Designing a minibinder against a Citrobacter freundii adhesion domain

The target is a fimbrial-type adhesion domain-containing protein from Citrobacter freundii, possibly just one domain of it. Its site is a largely hydrophobic groove between strands. The 66-residue binder lays its own strand along that groove, with a helix alongside.

Target sequence: MTGLNNISYINCEPIVSIASDKGTDTVEFGRISITEAKAGKDNSHSKQFAVIAAEAAGKHECRGINYAITFTGTTHNSGTVFTGQGTPDIGVTLQDAARPGAGDIISGNRIDFTSGAFNNQSDSRRKEFMATLFWLKNPPQPGAFSIPVNATVTFK

Starting binder: VPPLTDDELSSTLYIDEPFLPDPDAEGEERREGERRYRRGLRELPRKQARRRARRAALLARALAAR

Predicted starting complex, target first:
Amino acid sequence: MTGLNNISYINCEPIVSIASDKGTDTVEFGRISITEAKAGKDNSHSKQFAVIAAEAAGKHECRGINYAITFTGTTHNSGTVFTGQGTPDIGVTLQDAARPGAGDIISGNRIDFTSGAFNNQSDSRRKEFMATLFWLKNPPQPGAFSIPVNATVTFK
Amino acid sequence: VPPLTDDELSSTLYIDEPFLPDPDAEGEERREGERRYRRGLRELPRKQARRRARRAALLARALAAR
Repeated sequence: MTGLNNISYINCEPIVSIASDKGTDTVEFGRISITEAKAGKDNSHSKQFAVIAAEAAGKHECRGINYAITFTGTTHNSGTVFTGQGTPDIGVTLQDAARPGAGDIISGNRIDFTSGAFNNQSDSRRKEFMATLFWLKNPPQPGAFSIPVNATVTFK
Repeated sequence: VPPLTDDELSSTLYIDEPFLPDPDAEGEERREGERRYRRGLRELPRKQARRRARRAALLARALAAR
């Protein structure tokens, strides 16, 4: 049998990218006044984004490989609220857009990335997520924030 | 062909947001809020451009090695 063989197929490792609604690695909710602040999760500020895994080598042998996504970053609230460094006023929660009842994604947990197959034109897989603001301070300091969340795709 | 690095196997989502100052603040508190907001407006696009340039360079190297 062919149990070889994840090491032998290193060239099936995907190149990972993020696509916001604007096609960039950045989600923006628009202009927000600090007077809109509330306590906790803010479902009125939510944006969809995708994680895209593109096969680096374009090989037919890589079709059908199952991947997993892991989000990591600095967190609050037992790993569900991703924040920036320092004293955070604002965070973001993430959800699997196909599973709204599954709750907020926990930093470090593996998410199944097996839906869809590469097609001959794209050689990529795409999974949709929702990012939702979470207010940690009401009101926050005016200014700006930038929250990094790392998304890693590995073989399942 | 060497295996992909951790940087090549991952990407970073950024949530960037400038906050408008409190319209009801007065005096020095209002001026400080406006300064923080204007600083954010200047700094975020520069951060975004640097991040995208770094990512593009990393991807170009990864694709050339394949």

All structures and effects on binding here are computed, not measured. Each mutant is made from the best design so far, initially the starting binder, and replaces it only if predicted to bind better. Edited positions always belong to the binder.

Problem. With E to D at position 8 and R to K at position 66, is the mutant a weaker or stronger partner?

Solution. Weaker, the prediction says. Binder loop residue E8 only grazes target P14, I15 and V16, while terminal R66 rests on target A56. Both edits preserve charge, and the mutant cannot be placed reliably, so contacts offer no explanation.

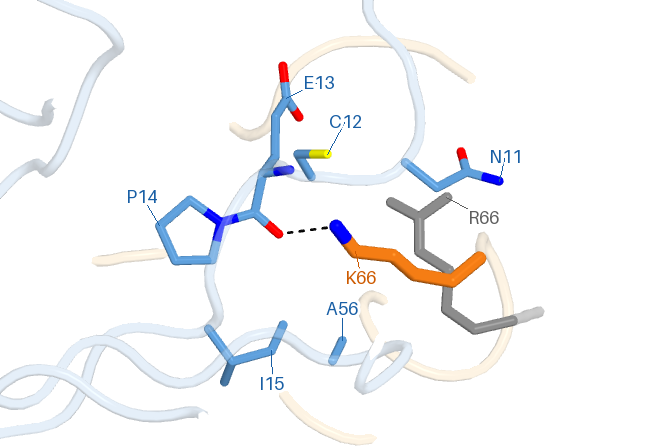
R to K at position 66 near target E13, I15 and A56, with the old side chain gray, the new one orange and target residues blue. The close-ups each come from a single predicted structure, whose polar contacts are dashed; some don't hold up in repeat predictions, and the text doesn't count them.

Problem. Classify the effect of I to A at position 15: is binding increased, decreased or unchanged?

Solution. Predicted binding is decreased. The binder's strand residue I15 sits against target V27, F29, V92 and I147. The mutant has no dependable pose; in these surroundings, alanine may leave too much hydrophobic space unfilled.

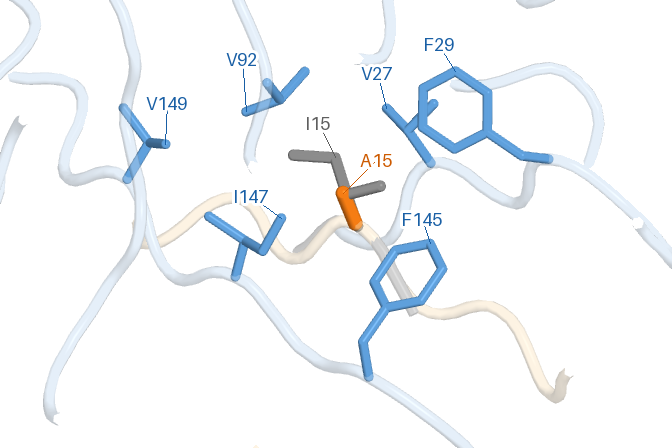
I to A at position 15, with target V27, F29, V92 and I147.

Problem. Does L to Y at position 13, with P to D at position 21, tighten the binder's hold?

Solution. Seemingly not; its predicted grip loosens. Binder L13 nestles among target I18, V27, F49 and V149, whereas P21, in a loop, just brushes target I34 and P142. The mutant's placement is uncertain. Tyrosine could crowd that nonpolar pocket, but neither edit is isolated.

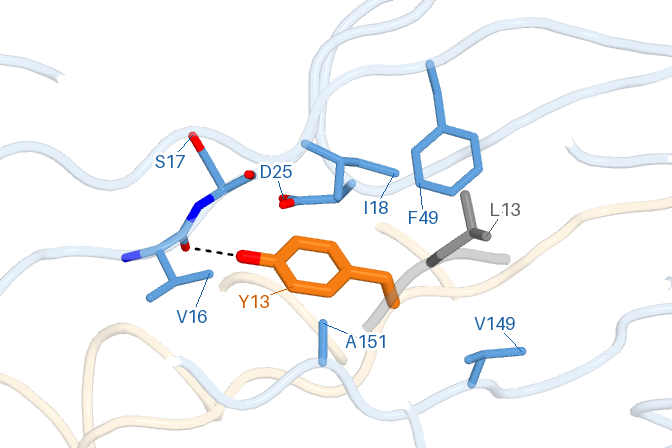
L to Y at position 13, with target I18, F49 and V149.

Problem. Suppose the best design so far acquires I to F at position 15 and D to L at position 22. Which way does binding move?

Solution. Downward, as modelled, with no trustworthy pose. Phenylalanine may be too bulky between target V27 and V92, though the loss could equally come from replacing binder D22, a loop residue lying against target I34.

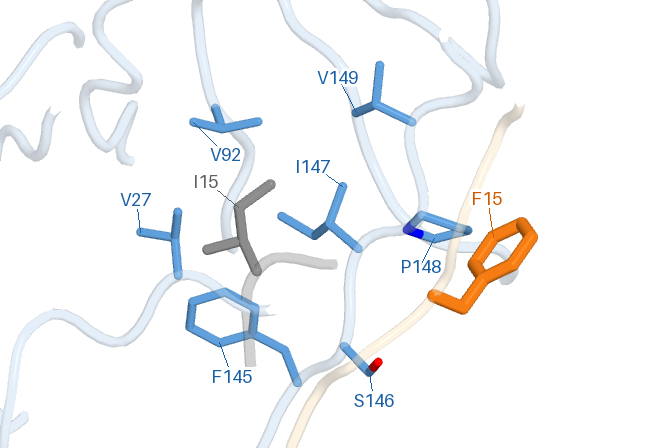
I to F at position 15, laid onto the earlier pose beside target V27, V92 and I147.

Problem. Would L to R at position 4, with Y to M at position 14, hurt the binder's grip?

Solution. Yes, binding is expected to weaken. Binder L4 contacts target E13, and Y14 covers target D25 and P148 while pairing its backbone with D25 and V27. Arginine might seem suited to a glutamate neighbor, but no reliable complex emerges to show what either edit does.

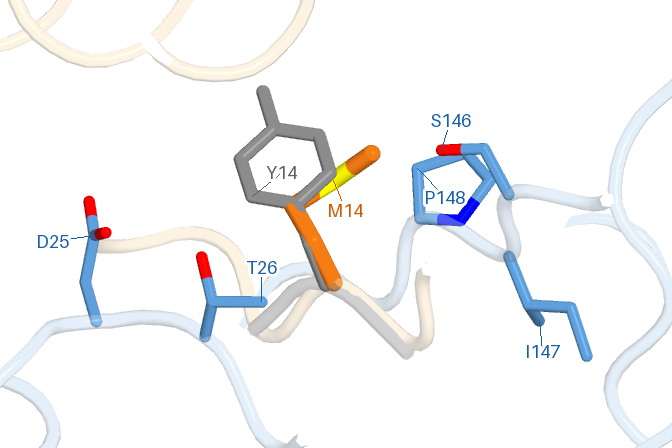
Y to M at position 14, with target D25, T26 and P148.

Problem. Do R to Q at position 36 and R to A at position 51 make a weaker or stronger partner?

Solution. Weaker, by computation, and the pose is unresolved. On the binder's helix, R36 skims target Q141 through G143, and R51 hydrogen-bonds to target T26. Alanine cannot supply that side-chain bond, which is one possible cause.

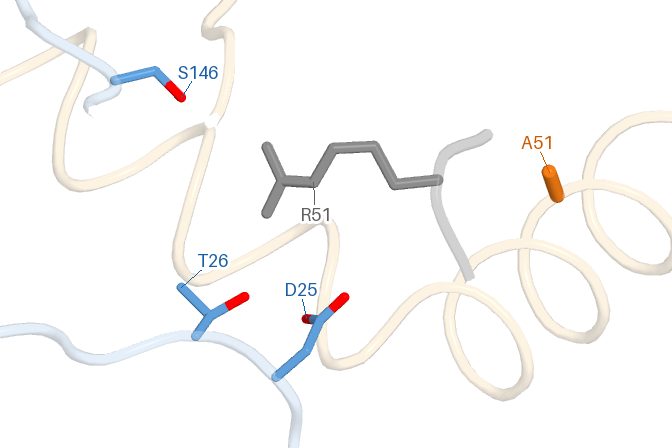
R to A at position 51, laid onto the earlier pose near target T26 and S146.

Problem. Classify the effect on binding of S to A at position 11 together with L to E at position 20.

Solution. Greatly increased, in the prediction, and both edits are carried forward. Binder A11 keeps serine's contacts with target V16, S17, I18 and A151, and its methyl may suit these mostly nonpolar neighbors better. Binder E20 retains leucine's contacts with target I32 and S33, adding a salt bridge to R31 and backbone pairing with I34. The credit cannot be divided between them.

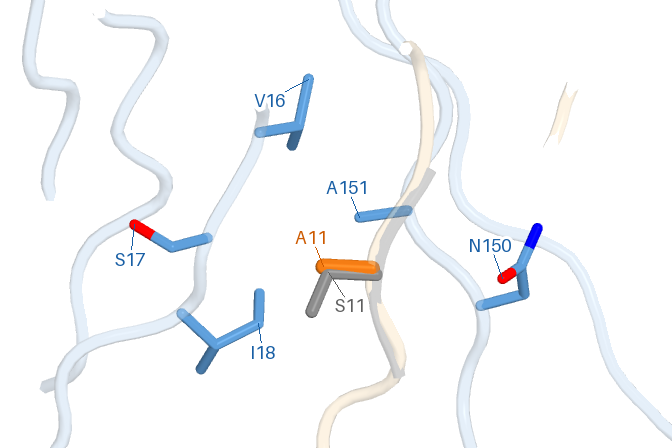
S to A at position 11, with target V16, S17, I18 and A151.

Problem. With L to F at position 13 and F to Y at position 19, does the mutant hold on more tightly?

Solution. Seemingly not; its modelled grip loosens sharply, and no firm pose remains. Position 13 again receives a ring among target I18, V27, F49 and V149. Binder F19 lies among target I32, I34, I90, W135, P140 and F145, where an added hydroxyl might lack a partner. Either edit could be responsible.

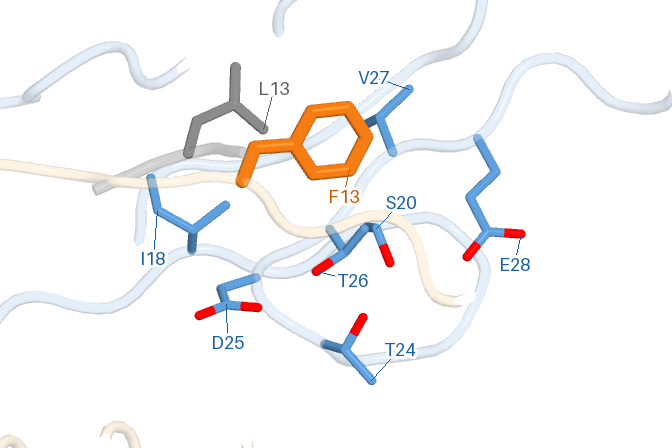
L to F at position 13, laid onto the earlier pose near target I18 and V27.

Problem. If the best design so far, now carrying A11 and E20, acquires I to A at position 15, where does binding go?

Solution. Steeply downward, the calculation suggests. The binder's I15 still lies against target V27, F29, V92 and I147, and trimming it again leaves no credible pose. The earlier gains apparently do not offset the lost packing.

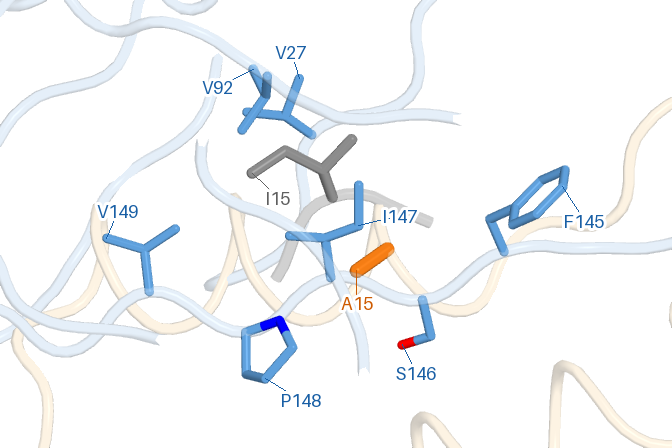
I to A at position 15, laid onto the earlier pose beside target V27, V92 and I147.

Problem. Would E to G at position 20 hurt the binder's grip?

Solution. Yes, predicted binding weakens. The salt bridge to target R31 and the backbone pairing with target I32 and I34 disappear, and glycine makes only glancing contacts. This lone edit favors glutamate over glycine, perhaps both for its charge and because flexible glycine supports a strand poorly.

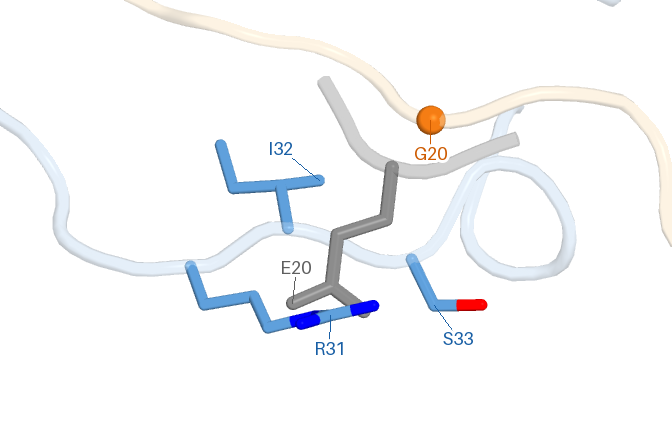
E to G at position 20, with target R31, I32 and S33.

Problem. Is the mutant with P to L at position 18 a weaker or stronger partner?

Solution. Stronger, as computed, and the edit is kept. Proline, which lacks a backbone NH, hardly meets the target. Binder L18 pairs its backbone with target G30 and I32 and rests against R31, G143 and A144. Nearby, binder D16 gains a backbone bond to target F29, while binder E17 loses its bond to that residue and E20 its pairing with target I34. More regular strand pairing plausibly explains the gain.

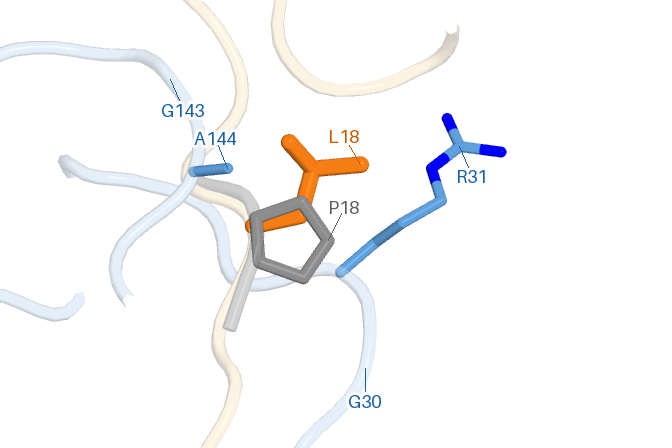
P to L at position 18, with target G30, R31, G143 and A144.

Problem. Classify the effect on binding of Y to H at position 14 with Y to S at position 37.

Solution. Greatly decreased, according to the model, and the binder sits differently. Binder H14 pairs with target I147 and V149 and hydrogen-bonds to S146, whereas tyrosine pairs with D25 and V27 across the groove. On the helix, binder S37 loses tyrosine's faint contact with target R31 and G143. Either edit might cause the rearrangement.

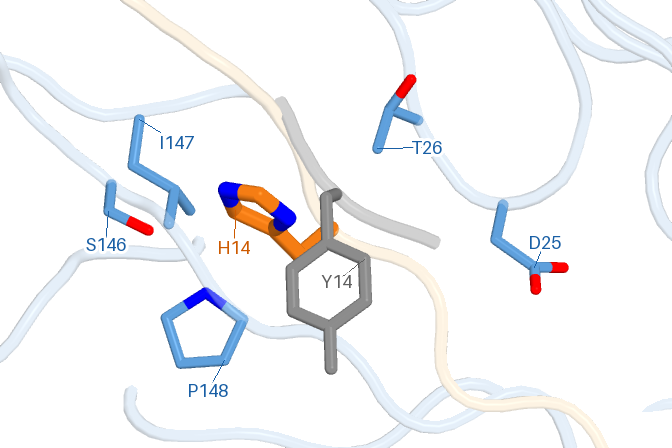
Y to H at position 14, with target D25, S146 and I147.

Problem. Do L to F at position 18 and R to A at position 51 give a tighter hold?

Solution. Seemingly not; the predicted grip is much looser. Binder F18 preserves the backbone pairing and most of leucine's packing, losing target G143. Binder A51 gives up arginine's hydrogen bonds to target T26 and S146. Those bonds may matter, but this edit is again not tested alone.

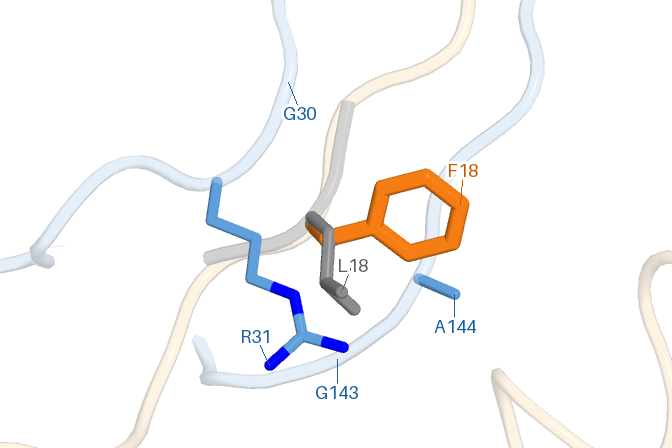
L to F at position 18, with target G30, R31, G143 and A144.

Problem. Suppose the best design so far acquires I to A at position 15 and E to V at position 17. Which way does binding move?

Solution. Upward, the prediction says, and both edits are carried forward. Binder A15 keeps target V92 and its backbone bond to I147, but releases V27 and F29. Binder E17 sits among hydrophobic target F29, I32, I90 and L133; valine still meets F29 and I32, without burying a charge. Binder E20 also regains its pairing with target I34. Since alanine alone fares poorly in earlier designs, V17, or the L18 now present, may compensate for it.

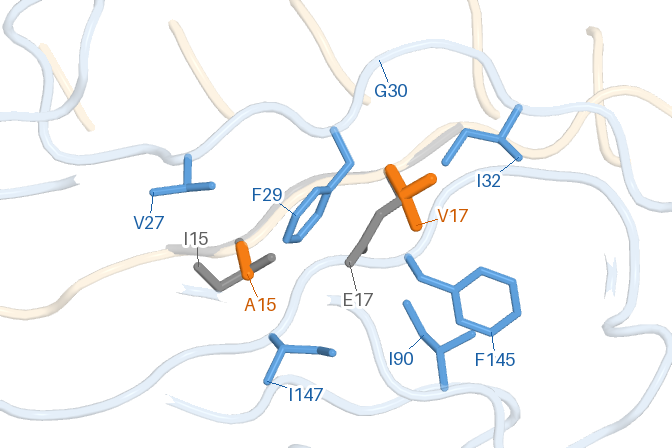
E to V at position 17 and I to A at position 15, with target V27, F29, I32 and I147.

Problem. Would A to N at position 15, with P to Y at position 23, hurt the grip?

Solution. Yes, modelled binding weakens greatly, leaving the pose in doubt. Binder A15 faces target V92, probably poor company for a polar amide. Binder P23 only brushes target T35, but replacing it could alter the loop, so the cause stays open.

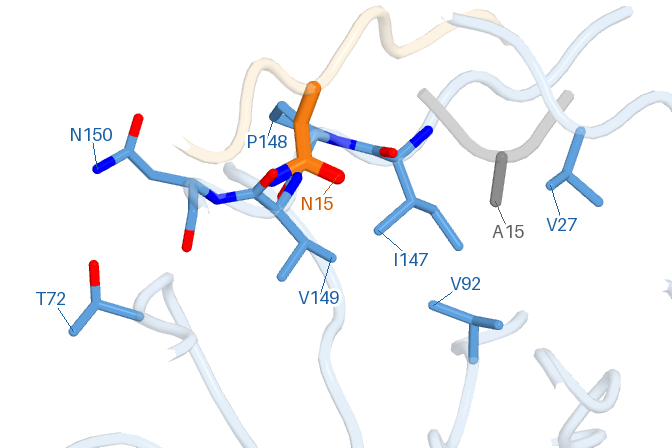
A to N at position 15, laid onto the earlier pose near target V27, V92 and I147.

Problem. Does E to R at position 29 make a weaker or stronger partner?

Solution. Much weaker, by prediction, with no convincing pose. The binder's helix residue E29 has no stable contact with the target, so contacts do not explain this. Reversing its charge might disturb the binder's own arginine-rich helix.

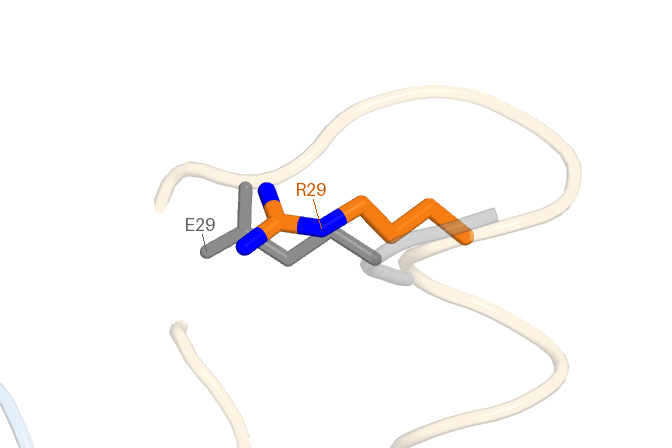
E to R at position 29, laid onto the earlier pose, with no target residue close enough to draw.

Problem. Classify the effect on binding of L to Q at position 63.

Solution. Essentially unchanged, as computed, so the edit is not kept. Binder L63, late in the helix, leans on target I15, which glutamine scarcely reaches. Binder R66 meanwhile gains bonds to the backbone of target A54 and E55. The leucine contact seems dispensable.

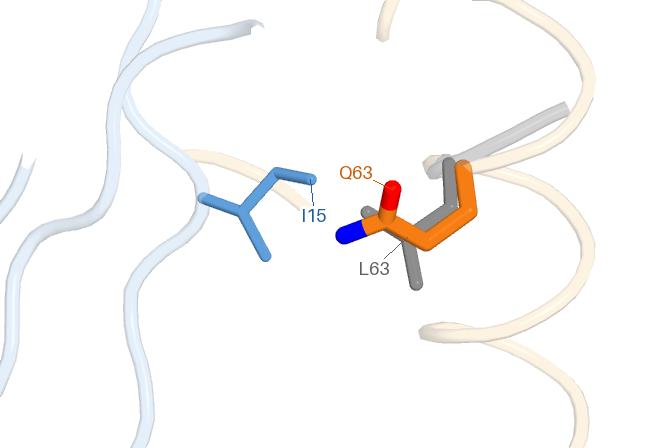
L to Q at position 63, beside target I15.

Problem. With D to N at position 6 and S to R at position 10, does the mutant hold on more tightly?

Solution. Seemingly not; its predicted grip stays similar, and neither edit is kept. Binder position 6 makes no lasting contact either way. Binder S10 rests on target T152, while arginine only skims that region, suggesting a tolerant position.

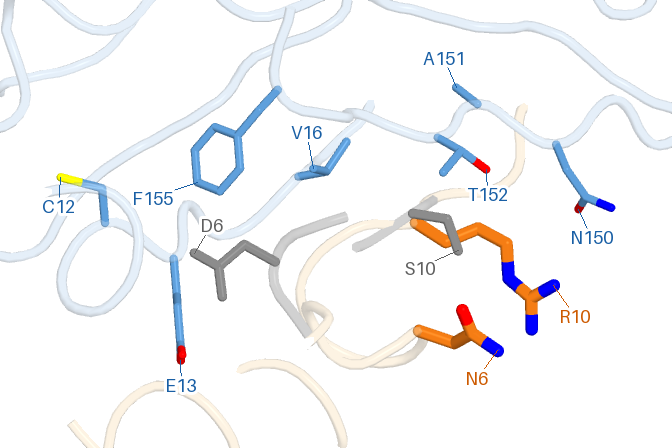
S to R at position 10 and D to N at position 6, with target V16, N150 and T152.

Problem. If the best design so far acquires L to Y at position 44 and R to K at position 66, where does binding go?

Solution. Downward, in the model. On the helix, binder Y44 trades leucine's packing on target A144 for a hydrogen bond to target E28. Binder K66 keeps arginine's salt bridge to target E13 and contact with I15, and reaches A56. The lost packing may matter, but the contacts do not settle it.

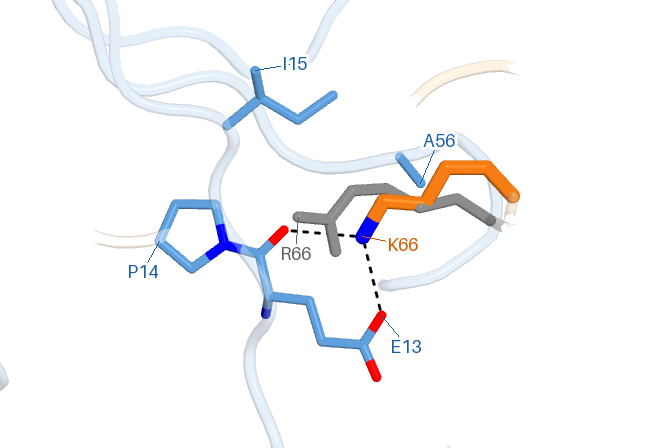
R to K at position 66, with target E13, I15 and A56.

The best design overall carries S to A at position 11, I to A at position 15, E to V at position 17, P to L at position 18 and L to E at position 20. It is predicted to bind far better than the start, with a confidently modelled interface.

Final binder: VPPLTDDELSATLYADVLFEPDPDAEGEERREGERRYRRGLRELPRKQARRRARRAALLARALAAR

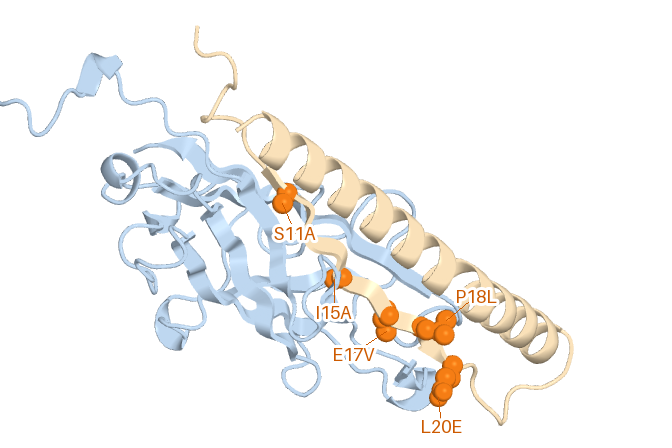
The whole final complex, with the target pale blue, the binder pale orange and side chains that differ from the start as orange spheres.

What does this target want? The predictions favor a binder strand, roughly positions 9 to 20, that pairs with both sides of the groove and points nonpolar side chains inward: A11 by target V16, L13 by F49 and V149, A15 by V92, V17 by F29 and I32, and F19 by I90 and W135. Alanine at 15 is favored only in the design carrying V17 and L18. Along the edges, they favor leucine over proline at binder position 18, and glutamate over glycine at 20, beside target R31.

The predictions argue against reversing the charge of binder E29. More tentatively, since these edits come in pairs, they discourage rings at binder positions 13 and 15, polar additions at 15 and 19, and removing Y14 or R51. Binder positions 6, 10 and 63 appear more forgiving.